Nanobody variants against a DUF3310 domain-containing protein

The target is a DUF3310 domain-containing protein from Pseudomonadota: MTDDYDPIERPRHYCHRGGIEPFEFIQSNGLGFAAGNVIKYIIRYEEKGGVVDLEKARWYLDRLIDEEISG

The starting nanobody, numbered sequentially like the target: QVQLQESGGGLVQAGGSLRLSCAASGNISRIDPMGWYRQAPGKERELVASINVFGDTDYADSVKGRFTISRDNAKNTVYLQMNSLKPEDTAVYYCAALDVLLSRFDPNLGGDYDYWGQGTQVTVSS

Co-folded model of the target and the binder:
């Protein structure tokens, strides 16, 4: 298998090779604002914000958890 | 429910400054981001600035370098410092906030925020 180099697809390392753009995944599954941001920051953190992005994802996840507990 | 109360509007001469405040109350634990929109007579409402609980900000191109949004988490209050005001900044300014559990994901801020204040008039005279 010689598919480990493709200059057009370099940025796809944020997902599986040939994977769906994060925004498209979030919208196609109809995710709400909080869940979408969890996924956005989980996908992003290794390339951009590191632990700060993980803390952002946690904040949105905590909102979802709190709603499930109260409901 | 969430209530948003603006203050700080008024009349100011061109080149002057104003500071708007927006205090949020009620069920605010899931509100993010907050921001300011403005609407001049005969024009569509436009985003001026937004800020989230993490301190990330966004500004309309027309106000970059002149306006600064900030927040005081302890008071659940967002501020808009408006410097170097121009007559074209004249508008009603609305505080707005998004409910992260009610709104759909939209990375382009194209959707409306869920809660809105009554608006405060800013008038900049030449």
């Amino acid at each position: 298998m010689t598919d480990d180099y493709d200059p057009i697809e370099r940025p796809r390392h944020y997902c599986h090779r040939g994977g769906i753009e994060p925004f498209e995944f979030i919208q196609s599954n109809g995710l709400g604002f909080a869940a979408g941001n969890v996924i956005k920051y989980i996908i992003r953190y290794e390339e951009k914000g590191g632990v700060v992005d993980l803390e952002k994802a946690r904040w949105y996840l905590d909102r979802l958890i709190d709603e499930e507990i109260s409901g | 429910q969430v209530q948003l109360q603006e203050s700080g509007g008024g009349l100011v001469q061109a080149g002057g400054s104003l500071r708007l405040s927006c205090a949020a109350s009620g069920n605010i634990s899931r509100i993010d981001p907050m921001g300011w929109y403005r609407q001049a007579p005969g024009k569509e409402r436009e985003l001026v600035a937004s800020i989230n609980v993490f301190g990330d900000t966004d500004y309309a191109d027309s106000v970059k370098g002149r306006f600064t949004i900030s927040r005081d988490n302890a008071k659940n209050t967002v501020y808009l410092q408006m410097n170097s005001l121009k007559p074209e900044d004249t508008a009603v300014y609305y505080c707005a906030a998004l409910d992260v559990l009610l709104s759909r994901f939209d990375p382009n801020l194209g959707g409306d925020y869920d809660y809105w204040g009554q608006g405060t008039q800013v008038t900049v005279s030449s």

All structures and outcomes here were computed, and none was confirmed by experiment.

1. Against the starting design as parent, Ser103→Met/Arg104→Asp lowered predicted affinity. Both CDR3 residues had hydrogen-bonded to the target's backbone, Ser103 through its own backbone at Phe33 and Arg104 at Gly30. The candidate had no reliable pose, so the effects of added bulk and reversed charge could not be separated.

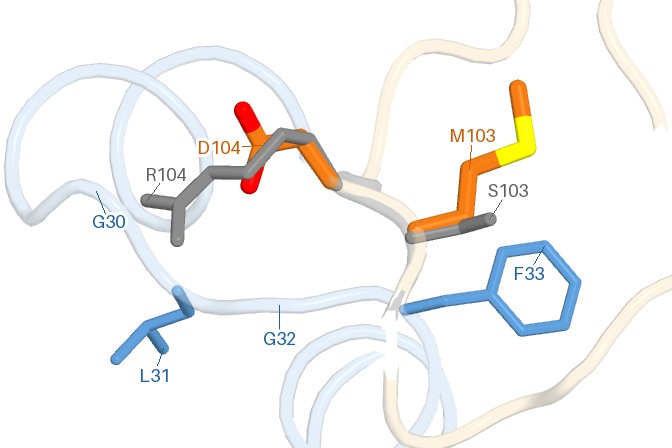
Ser103→Met/Arg104→Asp near target Gly30 and Phe33, with old side chains gray, new ones orange and target residues blue. Dashes in these pictures mark polar contacts in a single prediction; a bond that most other predictions lack is treated as absent in the text.

2. Predicted binding after Val100→Asp/Leu101→Trp was greatly reduced. In CDR3, Val100 had rested against the target's Phe33, Ala34, Trp59 and Arg63, and Leu101 against its Arg63, Leu64 and Glu67. No convincing pose emerged. Burying a carboxylate among aromatic rings is costly, and tryptophan may have been too large.

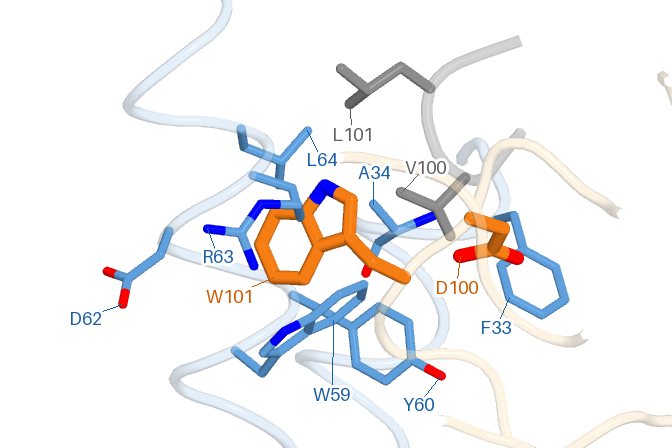
Val100→Asp/Leu101→Trp overlaid on the parent's pose, near target Phe33, Trp59 and Leu64.

3. The calculations indicated that Leu101→Ala/Arg104→Ile strongly disfavored complex formation. The pose was uncertain, but alanine would cover less of the target's Leu64, and isoleucine has no side-chain donor for a hydrogen bond to target Gly30.

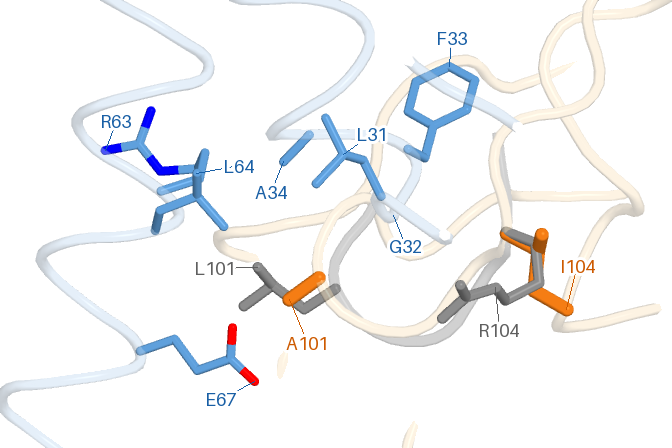
Leu101→Ala/Arg104→Ile near target Phe33, Arg63, Leu64 and Glu67.

4. With Leu101→Glu/Arg104→Phe, the nanobody was expected to bind less strongly. Again the complex could not be modelled with confidence. Glutamate in the old leucine site would face the target's nonpolar Leu64 and like-charged Glu67, a plausible penalty, though Arg104 was lost too.

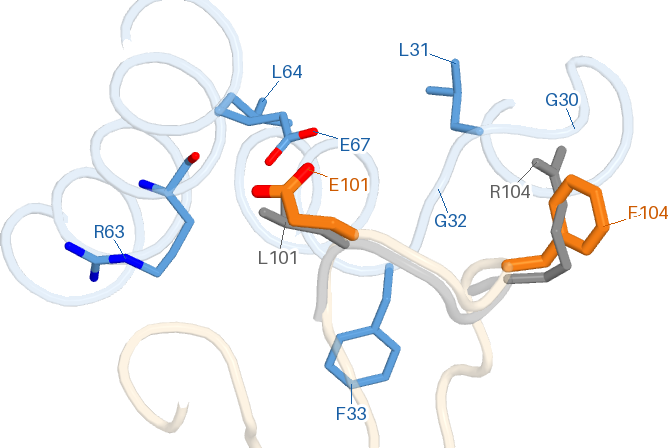
Leu101→Glu/Arg104→Phe near target Gly30, Leu64 and Glu67.

5. What Phe54→Asp/Phe105→Asn did to predicted binding was reduce it sharply. Phe54 in CDR2 had lain against the target's Lys56, Trp59 and Tyr60, while Phe105 in CDR3 had covered its Phe23, Ile26, Phe33, Gly36 and Asn37. No dependable pose remained, probably because small polar groups suited one or both hydrophobic patches poorly.

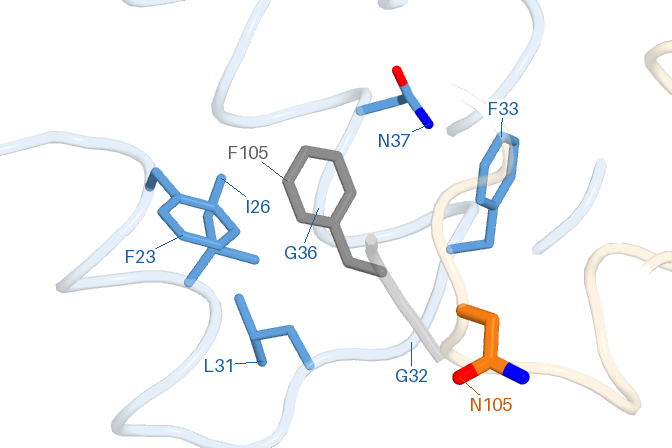
Phe105→Asn overlaid on the parent's pose, near target Phe23, Ile26 and Phe33.

6. In a word, the prediction for Leu101→Ile/Leu109→Met was better. Ile101 met the same target residues as leucine had, Arg63, Leu64 and Glu67, and neither residue at CDR3 position 109 made lasting contact. Isoleucine's branching may have improved the fit, but the contacts did not explain the gain. This candidate became the parent.

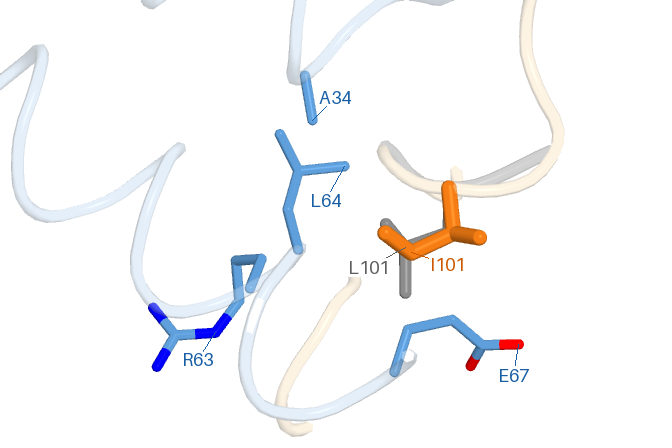
Leu101→Ile near target Arg63, Leu64 and Glu67.

7. With that parent as baseline, Asp56→Glu/Ile101→Leu lowered computed affinity. Glu56 in CDR2 kept the salt bridge to target Lys56, added another to target Arg44 and hydrogen-bonded to target Tyr41. The binder's Asp32 also gained a hydrogen bond to target Tyr60, while Leu101 kept isoleucine's partners. The extra polar contacts left the decline unexplained, although it fitted a preference for isoleucine at 101.

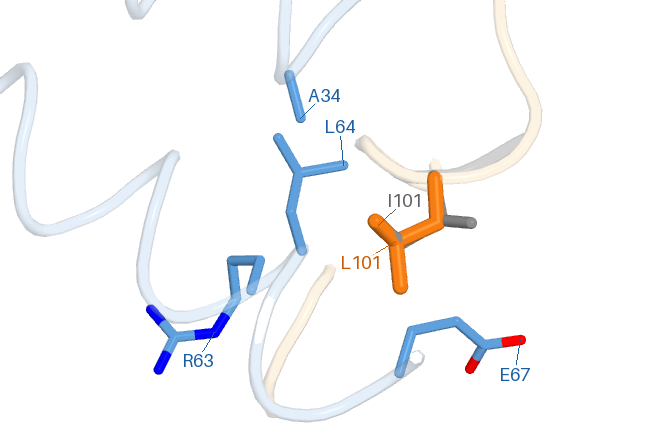
Ile101→Leu near target Arg63, Leu64 and Glu67.

8. Modelled binding after Ile101→Ala/Arg104→Asn was much weaker. Ala101 only grazed the target's Glu67, giving up Arg63 and Leu64, and the binder's Val100 lost target Trp59. Position 104 made only glancing contact before and after. The lost packing seemed the likelier cause, and a hydrogen bond from binder Asp32 to target Tyr60 did not make up for it.

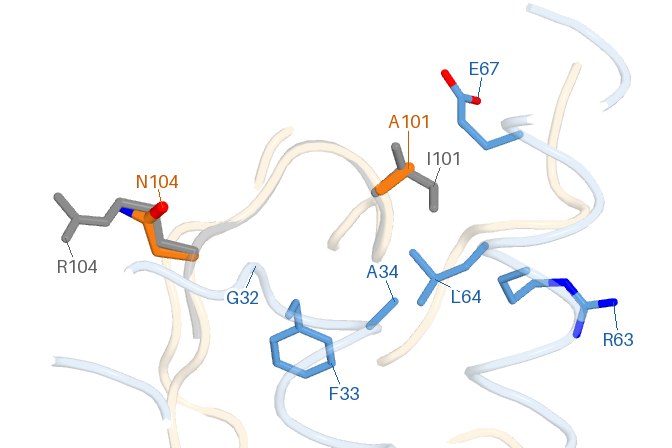
Ile101→Ala/Arg104→Asn near target Phe33, Arg63, Leu64 and Glu67.

9. The calculations indicated that Pro33→Ala/Asp114→Ser favored complex formation. In CDR1, Pro33 had touched the target's Phe33, which alanine no longer did. However, the neighboring Asp32 now settled against target Phe33 and Tyr60 and hydrogen-bonded to the latter. Ile101 lost target Arg63, and position 114 in CDR3 had no steady contact either way. Removing proline may have let CDR1 reseat, though neither change was tested alone. Both were carried forward.

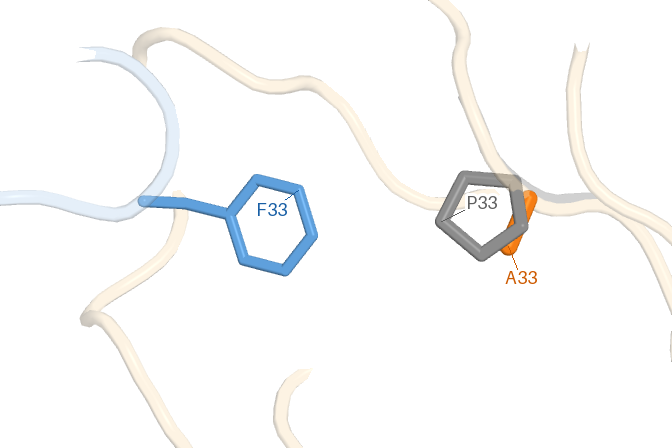
Pro33→Ala beside target Phe33.

10. Given Val100→Thr/Ile101→Arg, the nanobody was predicted to bind less tightly. Thr100 kept the target's Phe33, Trp59 and Tyr60 but lost Arg63 and Ala34, including the backbone hydrogen bond to Ala34. Arg101 touched target Glu67 but not Leu64. The binder's Arg30 traded its salt bridge with target Glu67 for contact with target Arg63, and Phe105 lost target Phe33. Polar side chains apparently fitted this stretch less well than aliphatic ones.

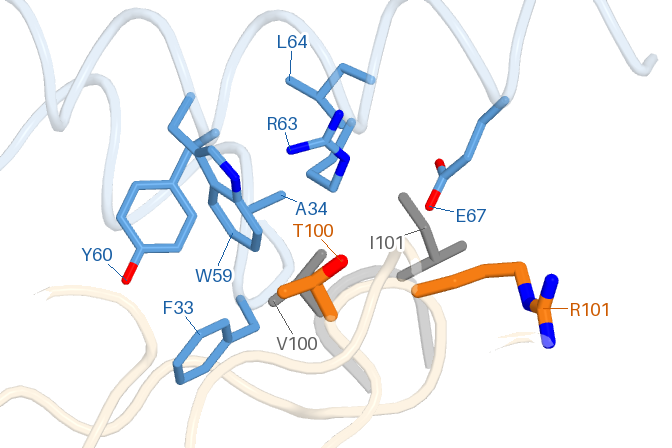
Val100→Thr/Ile101→Arg near target Ala34, Trp59, Leu64 and Glu67.

11. The effect of Ser29→Ala/Arg104→His on computed binding was essentially nil. Position 29 in CDR1 only brushed the target's Trp59 and Arg63 with either residue, and His104, much like arginine, skimmed target Phe33. Arginine was thus replaceable at 104 in this setting, and the parent was kept.

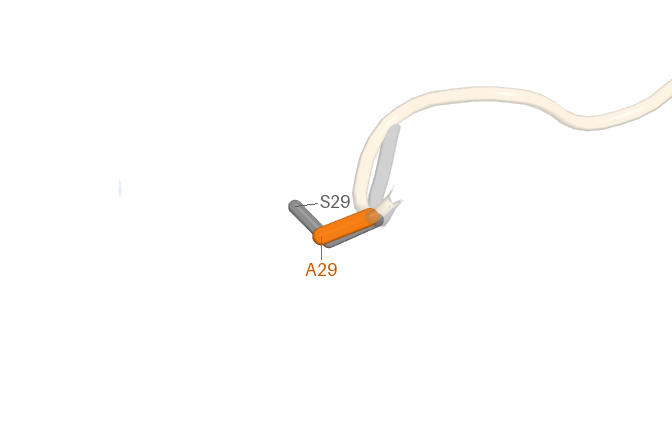
Ser29→Ala, with no target residue close enough to be drawn.

12. Summed up in a word, the prediction for Ser29→Gly/Phe105→Leu was neutral. Gly29 stayed at the fringe of the interface. Leu105 held the target's Ile26, Phe33 and Gly36 but let go of Phe23 and Asn37, while the binder's Met109 picked up target Phe23 and Lys40. Methionine seemed to compensate for the missing ring. The parent stayed.

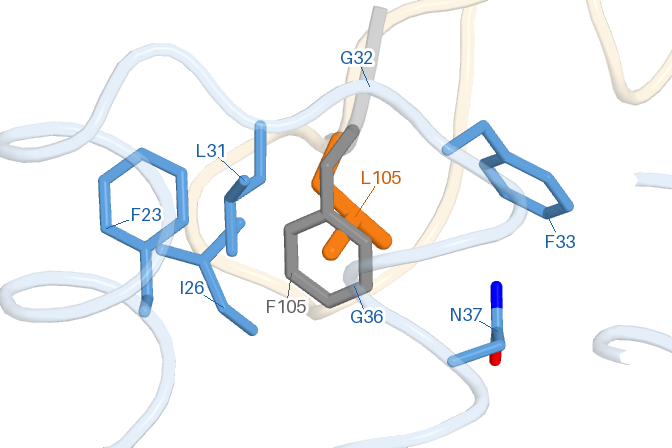
Phe105→Leu near target Phe23, Ile26 and Phe33.

13. Relative to the parent, Asp56→Gly/Arg104→Gly lowered predicted affinity greatly. Asp56 had formed the salt bridge with target Lys56, whereas Arg104 had only skirted target Gly32 and Phe33. With no trustworthy pose, the missing charge pair and looser loops were both possible causes.

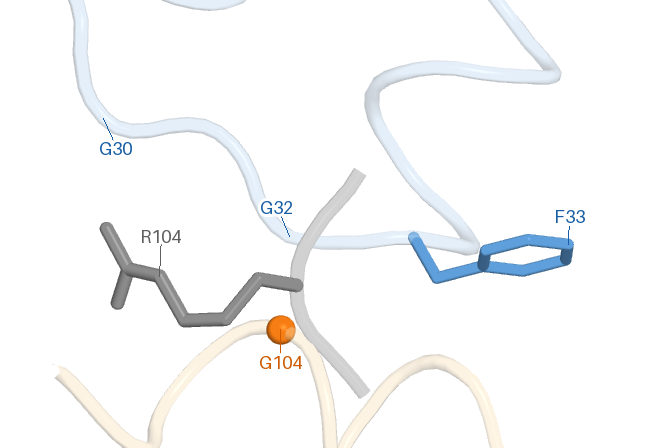
Arg104→Gly overlaid on the parent's pose, near target Gly30, Gly32 and Phe33.

14. Predicted binding after Asp32→Asn/Leu102→Ile was reduced. Asn32 kept aspartate's contacts with the target's Phe33, Trp59 and Tyr60, hydrogen bond included. Position 102 in CDR3 still had no steady partner, and Ile101 even regained target Arg63. The contacts offered no explanation, though a neutral amide may accept tyrosine's hydrogen bond less strongly than a carboxylate.

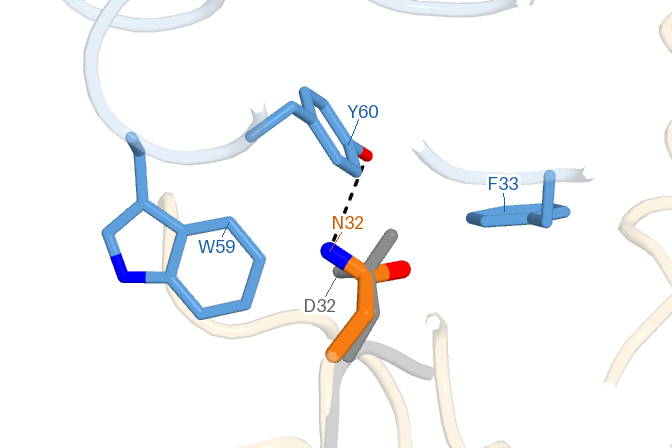
Asp32→Asn near target Phe33, Trp59 and Tyr60.

15. The calculations indicated that Asp56→Glu/Phe105→Val favored binding. Glu56 preserved the salt bridge to target Lys56. Val105 kept only the target's Ile26 and Phe33, but the binder's Met109 now lay against target Phe23, Ile26 and Lys40. The smaller side chain may have made room for methionine. Glu56 had also appeared in candidate 7, which fared worse, so its own contribution was unclear. This candidate became the parent.

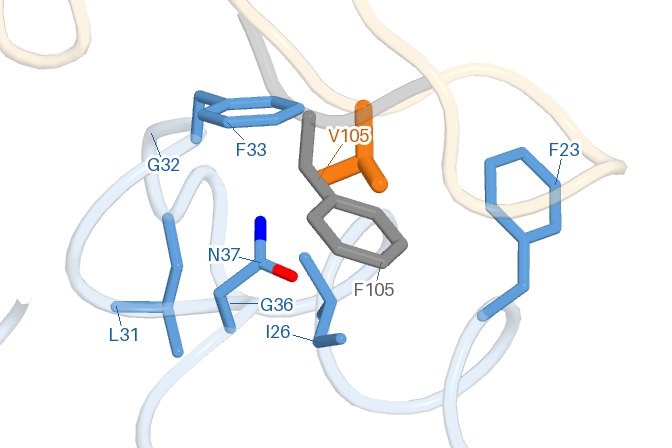
Phe105→Val near target Phe23, Ile26 and Phe33.

16. With Arg30→Lys/Ser103→Asp, the nanobody was expected to bind far less strongly. Lys30 in CDR1 retained the salt bridge to target Glu67. Asp103 kept the backbone hydrogen bond to target Phe33 but lost serine's packing against that residue. A charge beside the ring was the likelier problem, though the lysine could not be cleared.

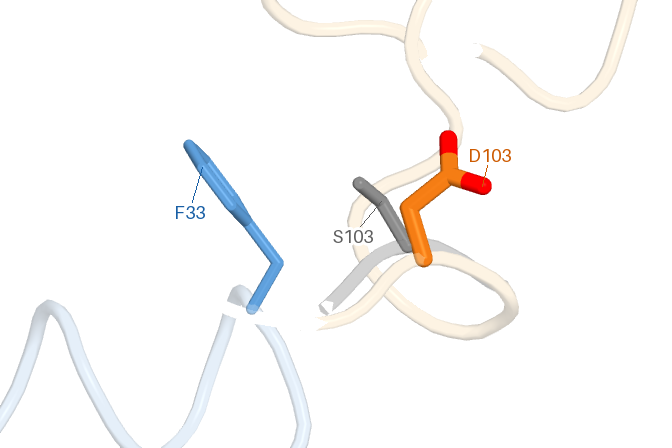
Ser103→Asp beside target Phe33.

The best design overall was candidate 15, carrying Pro33→Ala/Asp56→Glu/Leu101→Ile/Phe105→Val/Leu109→Met/Asp114→Ser. It was predicted to bind far better than the starting nanobody, with a confidently modelled interface.

Its sequence: QVQLQESGGGLVQAGGSLRLSCAASGNISRIDAMGWYRQAPGKERELVASINVFGETDYADSVKGRFTISRDNAKNTVYLQMNSLKPEDTAVYYCAALDVILSRVDPNMGGDYSYWGQGTQVTVSS

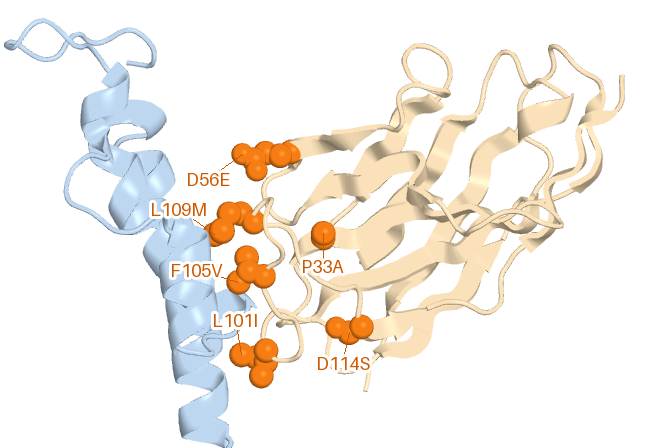
The final complex, with the target pale blue, the binder pale orange and side chains that differ from the start as orange spheres.

For this target, the predictions favored hydrophobic coverage of a largely helical surface. Binder Val53 and Phe54 covered target Trp59, Leu98 and Val100 met target Phe33, and Ile101 sat on target Leu64. The patch around target Phe23 and Ile26 did not need an aromatic partner, since Val105, Pro107 and Met109 shared it. The favored polar partners were a base at binder position 30 for target Glu67, an acid at 56 for target Lys56, and aspartate at 32 for target Tyr60. Val100 and Ser103 supplied backbone hydrogen bonds to target Ala34 and Phe33.

The predictions argued against polar or charged side chains at binder positions 54, 100, 101 and 105, alanine or tryptophan at 101, methionine or aspartate at 103, and losing the acid at 56. Position 29 tolerated small residues, while histidine was the only replacement at 104 that came without a predicted loss. Because every change was made in a pair, these preferences remain inferences.